Antibody variants against a DRTGG domain

The target is a DRTGG domain from Eubacteriales bacteria. Its site combines a helix bearing positive charges with neighbouring loops and strands that offer exposed backbone and nonpolar surface.

Target sequence: MTVGQLIRKGLFGVLNSGNEDSVISNVFSCDLLSLAMTKDLNGCAWFTVIGNVNTIAVAAHTGASCVVLCEKVKPDADALLKAQEHNIALFVSDKPVFDSAAELYAITDV

Starting antibody Fv: VH: QITLKESGPTLVKPTQTLTLTCTVSGFSVADSILNWIRQPPGKALEWLGVIQRYDYKRYNAAFMSRLTITKDNSKNQVVLTMNNMDPVDTATYYCAREEWLGSDVDFLYWGQGTLVTVSS VL: DIQMTQSPSSLSASVGDRVTITCKASQDIDKELAWYQQKPGKAPKLLIYDATSLQTGVPDRFSGSGYGTDFTFTISSLQPEDIATYFCQQDDSLPQTFGQGTKLEIK

Structure prediction before any mutation:
């Protein structure tokens, strides 16, 4: 599945489309930025409730395909701008982190 | 009960701008994904565009230069605006709520449609 | 754009007959195909999604099969109320595209 396909399915709200050709092959959930930044998130959709500019910086560093802000968290204005500048796909979900990640995982396994 | 209803002019002259309104009941446009789809007489359906939650939009490239879709959450409405109408744009215009069913996106709820005739 | 080629364009059958309609996509669309029924003057009604899954409230005489590029819609025993135009829709890529339709009539 690509970011563009995820956008079309409408599963999550779209705040920034990012690189629509990016492949999503796995999910990752973590709210501790210092831990997340040690990971290789290439091919991952990253689910978190932390919507600040540092989340976007970590996503860019780790190669995350997209970030999904769960629990209807709104990104800071700086975070949204940084997502636009670095072409990072940014979504919002109204569900908790686990439920949101499980929902995407279910359609990537079929 | 979920309903959608298209309203607007039934006759438009060439070069004029068409504005159609989809008024919905039984759900909120703010939380829904709504599409405009048309059917020329005796021809296949044509997808025009979509407006998602948080106002993300996509248009069919064939109509992109003259097409705008907006929504008014307070009135529970979605609006189609199509500039520079031509007789080939004569069609029945539908609004439809898309549903994510299984692994694909389908149009489960449709309005009754409104026929728009473009002629001199 | 993905072309959806549907056949036949029209079909006449008797009550109780098995009816088969085919839809061919111009490229692999996996199982991202829906079938609709449209009666004169009415909006389309969704019958089948994901190529094979029956929508709630749709009689089980309707079925779908196929994967990739070749898809089939079947009415196992035609009923008088099944007079309509039937068409497929792909949702693999934008724009979503529709088959031209099969007009079904009762002899």
């Amino acid at each position: 599945m690509t970011v563009g396909q995820l956008i079309r399915k409408g599963l999550f709200g779209v705040l920034n489309s990012g690189n629509e050709d990016s492949v999503i092959s796995n999910v990752f959930s973590c709210d501790l930025l210092s831990l997340a930044m040690t990971k290789d998130l290439n091919g991952c959709a990253w689910f978190t409730v932390i919507g600040n500019v540092n989340t976007i910086a970590v996503a860019a560093h780790t190669g995350a395909s997209c970030v999904v802000l769960c629990e209807k968290v709104k990104p800071d204005a700086d975070a949204l701008l940084k997502a636009q500048e670095h072409n990072i796909a940014l979504f919002v979900s109204d569900k908790p982190v686990f439920d949101s990640a499980a929902e995407l995982y279910a359609i990537t396994d079929v | 009960q979920i309903t959608l209803k298209e309203s607007g002019p039934t006759l438009v002259k060439p070069t004029q701008t068409l504005t159609l309104t989809c008024t919905v009941s039984g759900f909120s446009v703010a939380d829904s994904i709504l599409n405009w789809i048309r059917q020329p007489p005796g021809k296949a359906l044509e997808w025009l565009g979509v407006i998602q939650r948080y106002d993300y939009k996509r248009y069919n490239a064939a109509f992109m230069s003259r097409l705008t879709i907006t929504k008014d959450n307070s009135k529970n409405q979605v609006v189609l605006t199509m500039n520079n109408m031509d007789p080939v744009d004569t069609a029945t215009y539908y609004c439809a709520r898309e549903e994510w069913l299984g692994s694909d996106v389908d149009f489960l709820y449709w309005g009754q449609g409104t026929l728009v005739t473009v002629s001199s | 754009d993905i072309q959806m080629t549907q056949s036949p364009s029209s079909l006449s059958a008797s009550v109780g007959d098995r009816v088969t309609i085919t839809c061919k996509a111009s490229q692999d669309i996996d199982k991202e195909l829906a079938w609709y029924q449209q009666k004169p003057g009415k909006a389309p009604k969704l019958l089948i999604y994901d190529a094979t899954s029956l929508q709630t409230g749709v009689p089980d005489r309707f079925s779908g099969s196929g994967y990739g590029t070749d898809f089939t819609f079947t009415i196992s025993s035609l009923q008088p109320e099944d007079i309509a135009t039937y068409f497929c829709q792909q949702d693999d890529s934008l724009p979503q595209t529709f088959g031209q339709g099969t007009k079904l009539e009762i002899k």

Nothing here rests on measurement: every structure and outcome is predicted. Numbering runs sequentially along each chain. Antibody residues are marked VH or VL, and numbered residues without a chain name belong to the target.

At the start, the second VH loop lies along Ile7, Gly10, Gly13 and Val14. The third VH loop covers Lys9, Leu11 and Ile107, while VL meets Arg8 and Lys9. This design is the first running best.

1. If only improved binding will do, does VH serine 103 to arginine with VL aspartate 91 to threonine qualify? It does; predicted binding rises sharply. VH Arg103 keeps serine's backbone hydrogen bond to Lys9 and also reaches Ile107, resting against it and bonding to its backbone. VL Thr91 keeps the backbone bond to Arg8. Nearby, VH Asp104 gains a salt bridge with Lys9, VH Val105 a backbone bond to Arg8, and VL Asp92 a hydrogen bond to Gln5. Neither swap can be credited alone, and both are carried forward.

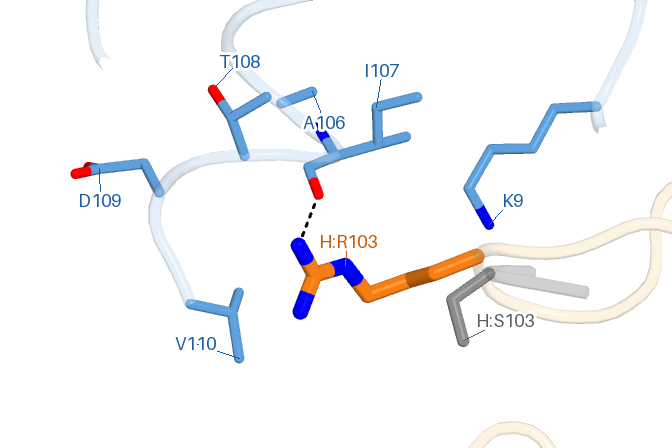
VH serine 103 to arginine, with the old side chain gray, the new one orange, and target residues including Lys9, Ile107 and Val110 blue. In every panel, a dashed line is a polar contact in that particular model; the text goes by what most predictions agree on, which may be fewer bonds.

2. Could you say whether VH arginine 53 to lysine with VL aspartate 92 to histidine is favourable for binding? It is predicted to be neutral. The lysine lacks arginine's hydrogen bonds to the Gly10 and Leu11 backbone and finds no lasting partner. VL His92 still bonds to Gln5, and VL Glu32 now does too. The lost bonds may matter little, or may be offset. The running best stays.

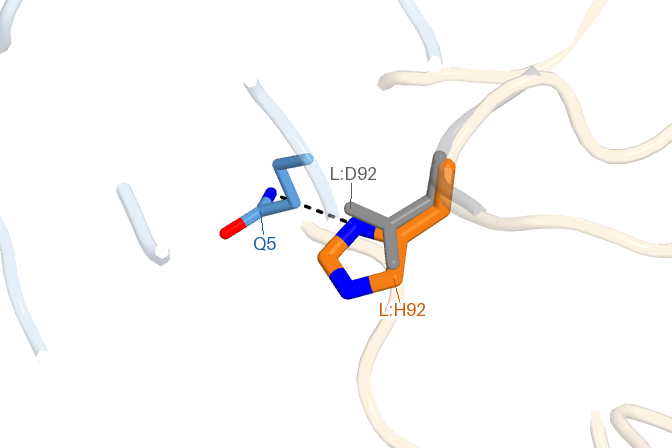
VL aspartate 92 to histidine, beside target Gln5.

3. Does VH tyrosine 56 to arginine strengthen binding? No, predicted binding gets far weaker. The tyrosine ring lies against Ile7 and Val14, a nonpolar patch that probably suits a flexible, charged side chain poorly. The variant cannot be placed reliably on the target, so its own contacts are unknown. The swap is dropped.

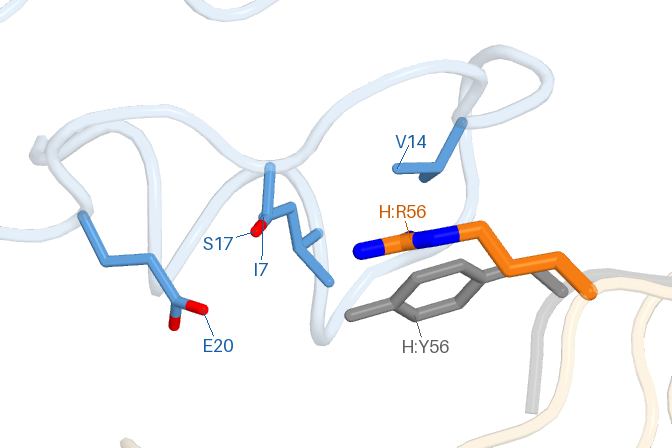
VH tyrosine 56 to arginine, laid onto the earlier design's pose near target Ile7, Val14, Ser17 and Glu20.

4. Does VL threonine 91 to isoleucine with VL leucine 94 to valine enhance affinity over the running best? No, computed affinity is comparable. Both positions keep their contacts with Arg8. That arginine otherwise trades partners, losing VH Glu98 and VH Val105 but gaining VH Asp104 and VL Asp92, while VH Arg53 lets go of Leu11. The exchanges may roughly cancel. Neither swap is kept.

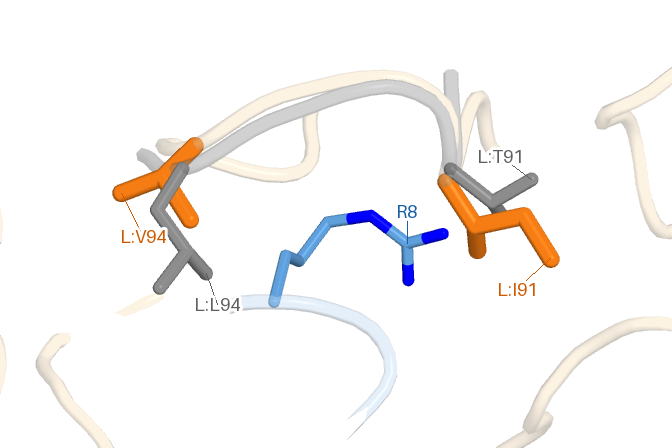
VL leucine 94 to valine and VL threonine 91 to isoleucine, around target Arg8.

5. With a budget only for better binders, does VH tyrosine 54 to phenylalanine with VH arginine 103 to serine qualify? It doesn't; predicted binding goes down. Phenylalanine still rests on Gly13 and Val92. Serine keeps the backbone bond to Lys9 but no longer reaches Ile107. That loss is a plausible cause, though the paired swaps leave it unproven. Both are set aside.

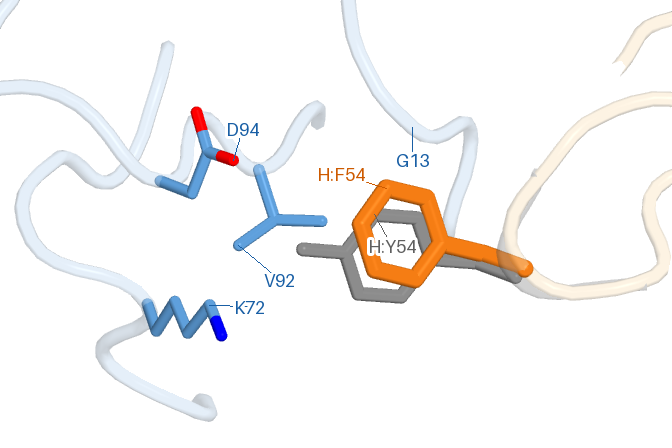
VH tyrosine 54 to phenylalanine, near target Gly13, Val92 and Asp94.

6. Is VH glutamate 98 to aspartate a favourable change? Yes, it is predicted to be favourable. Both acids form a salt bridge with Arg8, so the contacts alone do not explain the gain. Aspartate is a carbon shorter and may hold the same charge in place with less flexibility. It joins the running best.

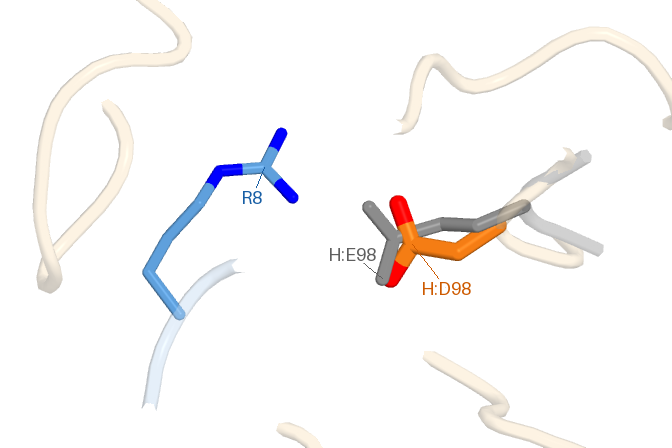
VH glutamate 98 to aspartate, beside target Arg8.

7. Does VL glutamine 96 to leucine strengthen binding? Yes, modelled binding is stronger. Glutamine both touches Arg8 and hydrogen bonds to it, whereas leucine only lies against it. Arginine has a long hydrocarbon stem, and a nonpolar neighbour may serve it better when VH Asp98 already meets its charge. The swap is carried forward.

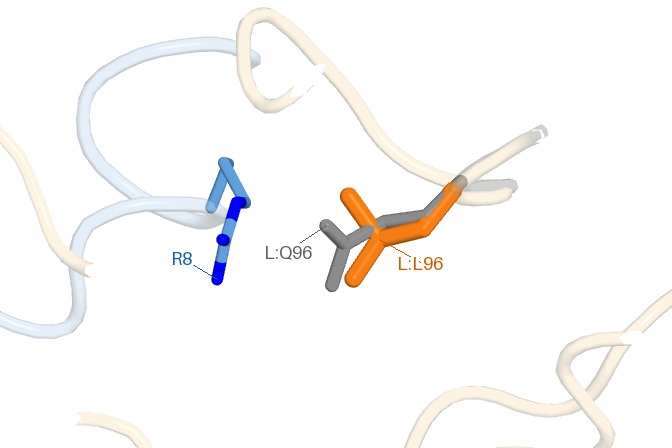
VL glutamine 96 to leucine, beside target Arg8.

8. Does VH tryptophan 100 to isoleucine with VH arginine 103 to tyrosine give higher affinity than the running best? No, expected affinity is greatly diminished. The broad tryptophan ring spans Lys9, Leu11 and Ile107, while isoleucine reaches only Leu11. VH Tyr103 retains Lys9 and Ile107 but loses Val110, which the arginine touches in the running best. Reduced coverage probably explains the fall, though each swap's share is unknown. Neither is kept.

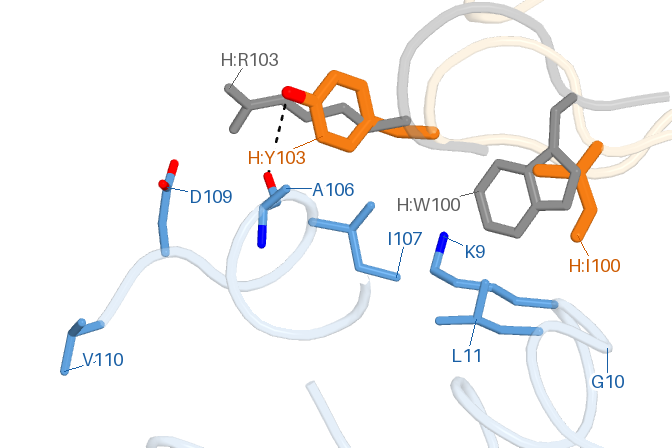
VH arginine 103 to tyrosine and VH tryptophan 100 to isoleucine, near target Lys9, Leu11, Ile107 and Val110.

9. If a variant must improve binding to earn its place, does VH arginine 53 to methionine qualify? It doesn't; predicted binding is flat. Methionine cannot donate arginine's hydrogen bonds to the Gly10 and Leu11 backbone, and only grazes those residues and Gly13. The bonds seem to add little, perhaps because water can replace them. The running best is unchanged.

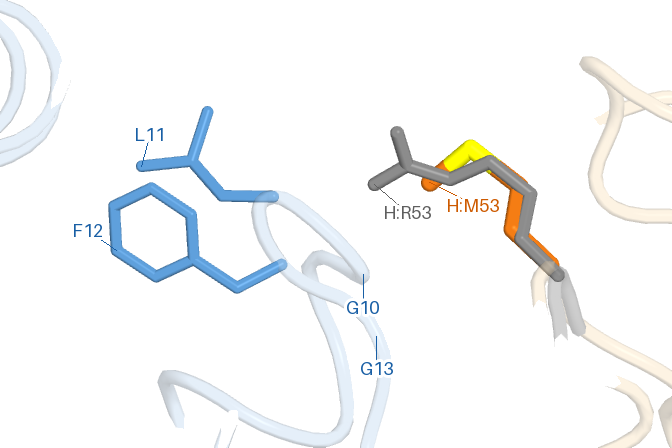
VH arginine 53 to methionine, beside target Gly10, Leu11, Phe12 and Gly13.

10. Would you call VH valine 105 to aspartate favourable? No, it is predicted to be strongly unfavourable. Valine sits against Lys9 and makes a backbone hydrogen bond to Arg8. Aspartate hardly meets Arg8, and VH Trp100 also loses Leu11. Despite the positive charges nearby, this position appears to need a nonpolar fit. The valine stays.

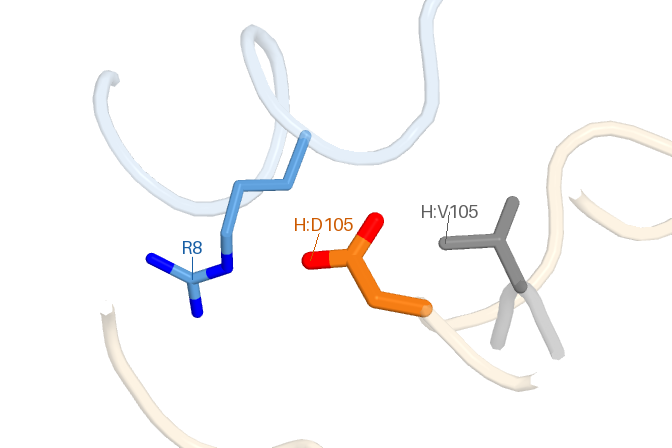
VH valine 105 to aspartate near target Arg8, with the old binder laid onto the new pose.

11. Does VH tyrosine 56 to valine tighten binding? No, computed binding is much weaker. Valine touches Gly13 and Val14 but loses Ile7. VH Arg58 picks up Ile7, and VH Tyr54 gains contacts with Phe12 and the Asp94 backbone, without making up the difference. Nonpolar character seems insufficient without the ring's reach. The swap is dropped.

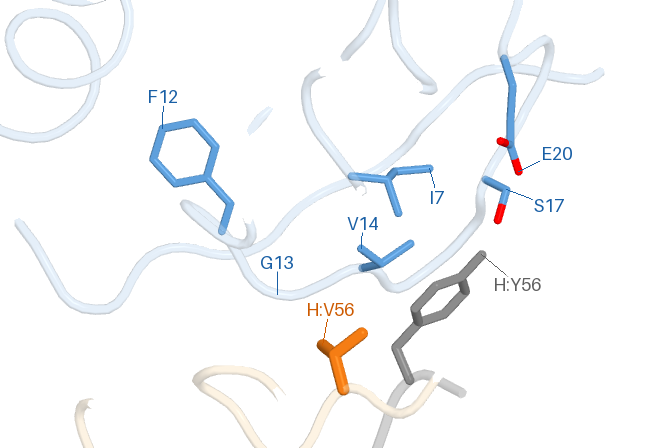
VH tyrosine 56 to valine, near target Ile7, Gly13 and Val14.

12. Is affinity enhanced by VH arginine 53 to lysine with VL threonine 91 to aspartate? No, predicted affinity is diminished. Lysine gives up the backbone bonds and merely brushes Gly10 and Gly13. VL Asp91 trades its backbone bond to Arg8 for a salt bridge, and VH Val105 loses its own bond there. Since changes at VH 53 are tolerated in trials 2 and 9, the aspartate is the likelier cause, though it is not tested alone. Neither swap is kept.

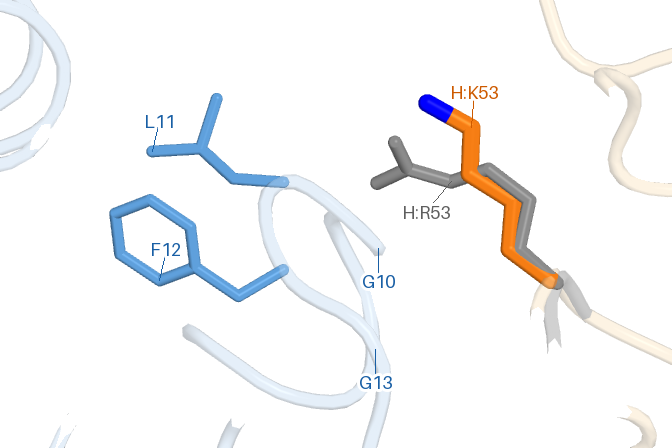
VH arginine 53 to lysine, beside target Gly10, Leu11, Phe12 and Gly13.

13. If I can afford only gains in binding, does VH tyrosine 56 to phenylalanine qualify? It doesn't; modelled binding is level. The ring still covers Ile7 and Val14, and VH Arg58 gains a hydrogen bond to Ser17. Taken with the arginine and valine variants, this suggests that the ring matters and its hydroxyl is dispensable. The tyrosine stays.

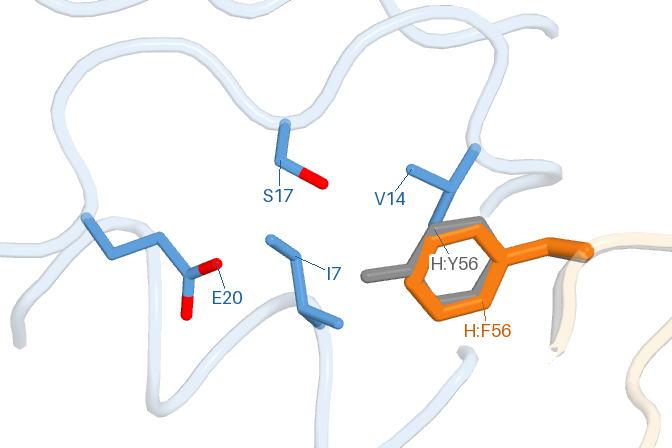
VH tyrosine 56 to phenylalanine, near target Ile7, Val14, Ser17 and Glu20.

14. May I ask whether VL leucine 94 to aspartate is favourable? No, the prediction is highly unfavourable. A salt bridge replaces leucine's nonpolar contact with Arg8, but VH Val105 and VL Thr91 lose their backbone bonds to that residue. Elsewhere, VH Arg53 loses its bond to Leu11 and VH Arg103 gains one to Ile107. The extra acid may draw Arg8 out of a better arrangement. The leucine stays.

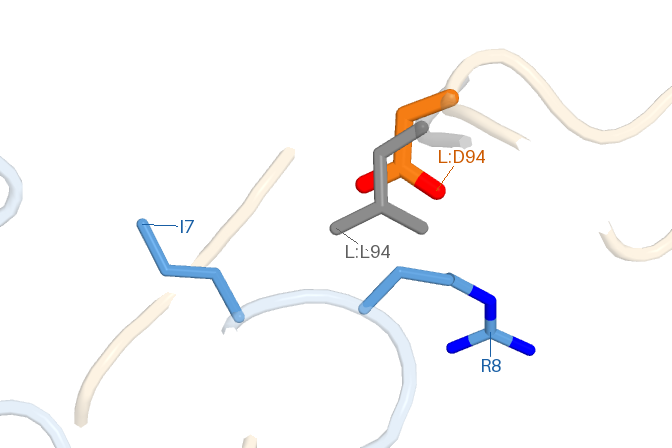
VL leucine 94 to aspartate, beside target Ile7 and Arg8.

15. Does VH aspartate 98 to tryptophan with VL leucine 96 to tyrosine strengthen binding? No, it is expected to weaken it greatly. Both rings only skim Arg8, so the salt bridge and the leucine's close contact vanish, along with the backbone bonds from VH Val105 and VL Thr91. Crowding and lost charge pairing are plausible causes that this trial cannot separate. Both swaps are dropped.

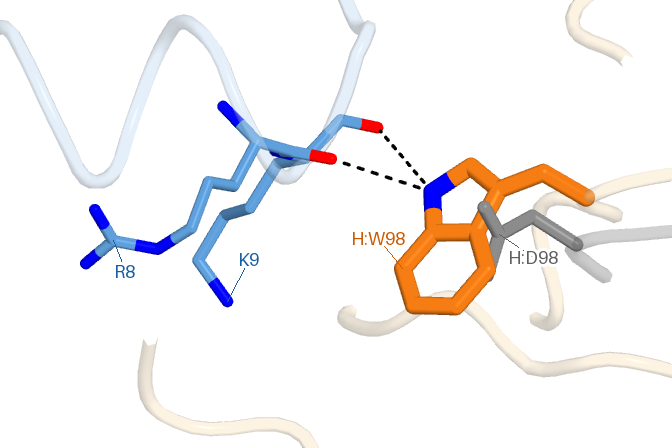
VH aspartate 98 to tryptophan, near target Arg8 and Lys9.

16. Does VH arginine 53 to leucine raise affinity above the running best? No, predicted affinity is comparable. The bonds to the Gly10 and Leu11 backbone give way to faint contact with Gly10 and Gly13. As with methionine, this suggests that the position contributes little. The running best holds.

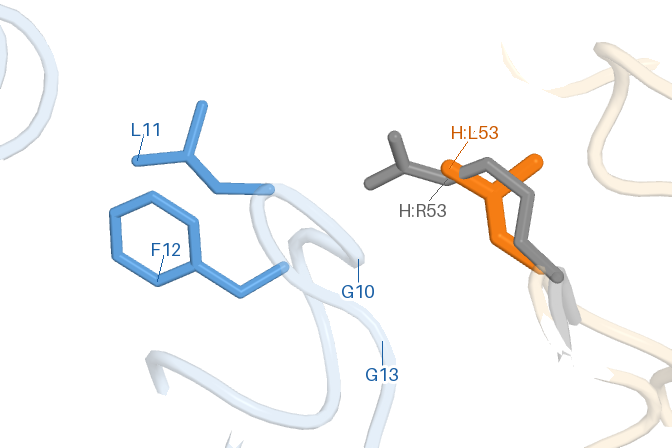
VH arginine 53 to leucine, beside target Gly10, Leu11, Phe12 and Gly13.

17. With better binding as the requirement, does VH arginine 103 to asparagine qualify? It doesn't; computed binding is flat. Asparagine keeps the backbone bond to Lys9 and the contact with Ile107 but loses Val110, and VL Asp30 comes near the like-charged Asp109. Reaching Ile107, which serine does not, may matter more here than positive charge. The arginine stays.

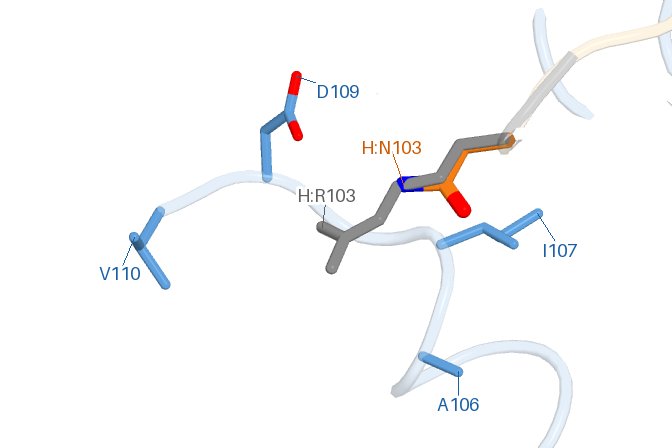
VH arginine 103 to asparagine, near target Ala106, Ile107, Asp109 and Val110.

The best design overall comes from trial 7 and is predicted to bind far better than the start, with a confidently modelled interface. It carries VH glutamate 98 to aspartate, VH serine 103 to arginine, VL aspartate 91 to threonine and VL glutamine 96 to leucine.

Final sequence: VH: QITLKESGPTLVKPTQTLTLTCTVSGFSVADSILNWIRQPPGKALEWLGVIQRYDYKRYNAAFMSRLTITKDNSKNQVVLTMNNMDPVDTATYYCARDEWLGRDVDFLYWGQGTLVTVSS VL: DIQMTQSPSSLSASVGDRVTITCKASQDIDKELAWYQQKPGKAPKLLIYDATSLQTGVPDRFSGSGYGTDFTFTISSLQPEDIATYFCQQTDSLPLTFGQGTKLEIK

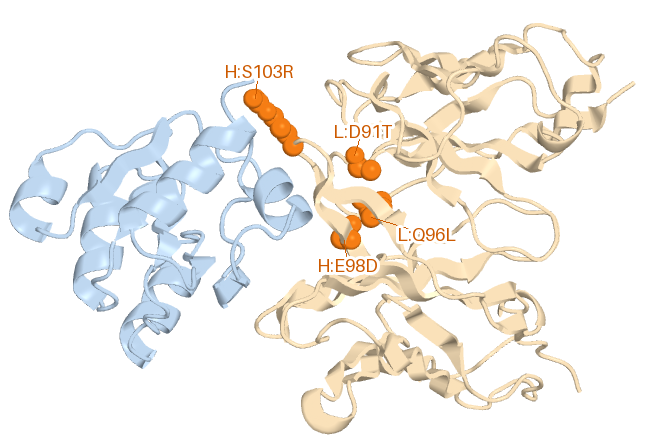
The whole final complex, with the target pale blue, the binder pale orange, and side chains that differ from the start as orange spheres.

What, then, does this target want from a binder? Around Arg8, the predictions favour a short acid at VH 98, aliphatic side chains at VL 94 and VL 96, and backbone hydrogen bonds from VH Val105 and an uncharged VL 91. Lys9 is held in a similar way, with VH Asp104 and VL Glu32 meeting its charge while VH Trp100 and VH Val105 lie alongside. The predictions also favour an aromatic ring at VH 56 over Ile7 and Val14. Less certainly, because the evidence comes largely from paired swaps, they favour a broad ring at VH 100 and a side chain at VH 103 long enough to reach Ile107. VH 53 accepts several side chains.

They disfavour losing the ring at VH 56, putting bulky rings at VH 98 and VL 96 together, and placing acids at VH 105, VL 94 and probably VL 91. On this positively charged site, an added salt bridge appears to be a poor trade when it costs the backbone hydrogen bonds to Arg8.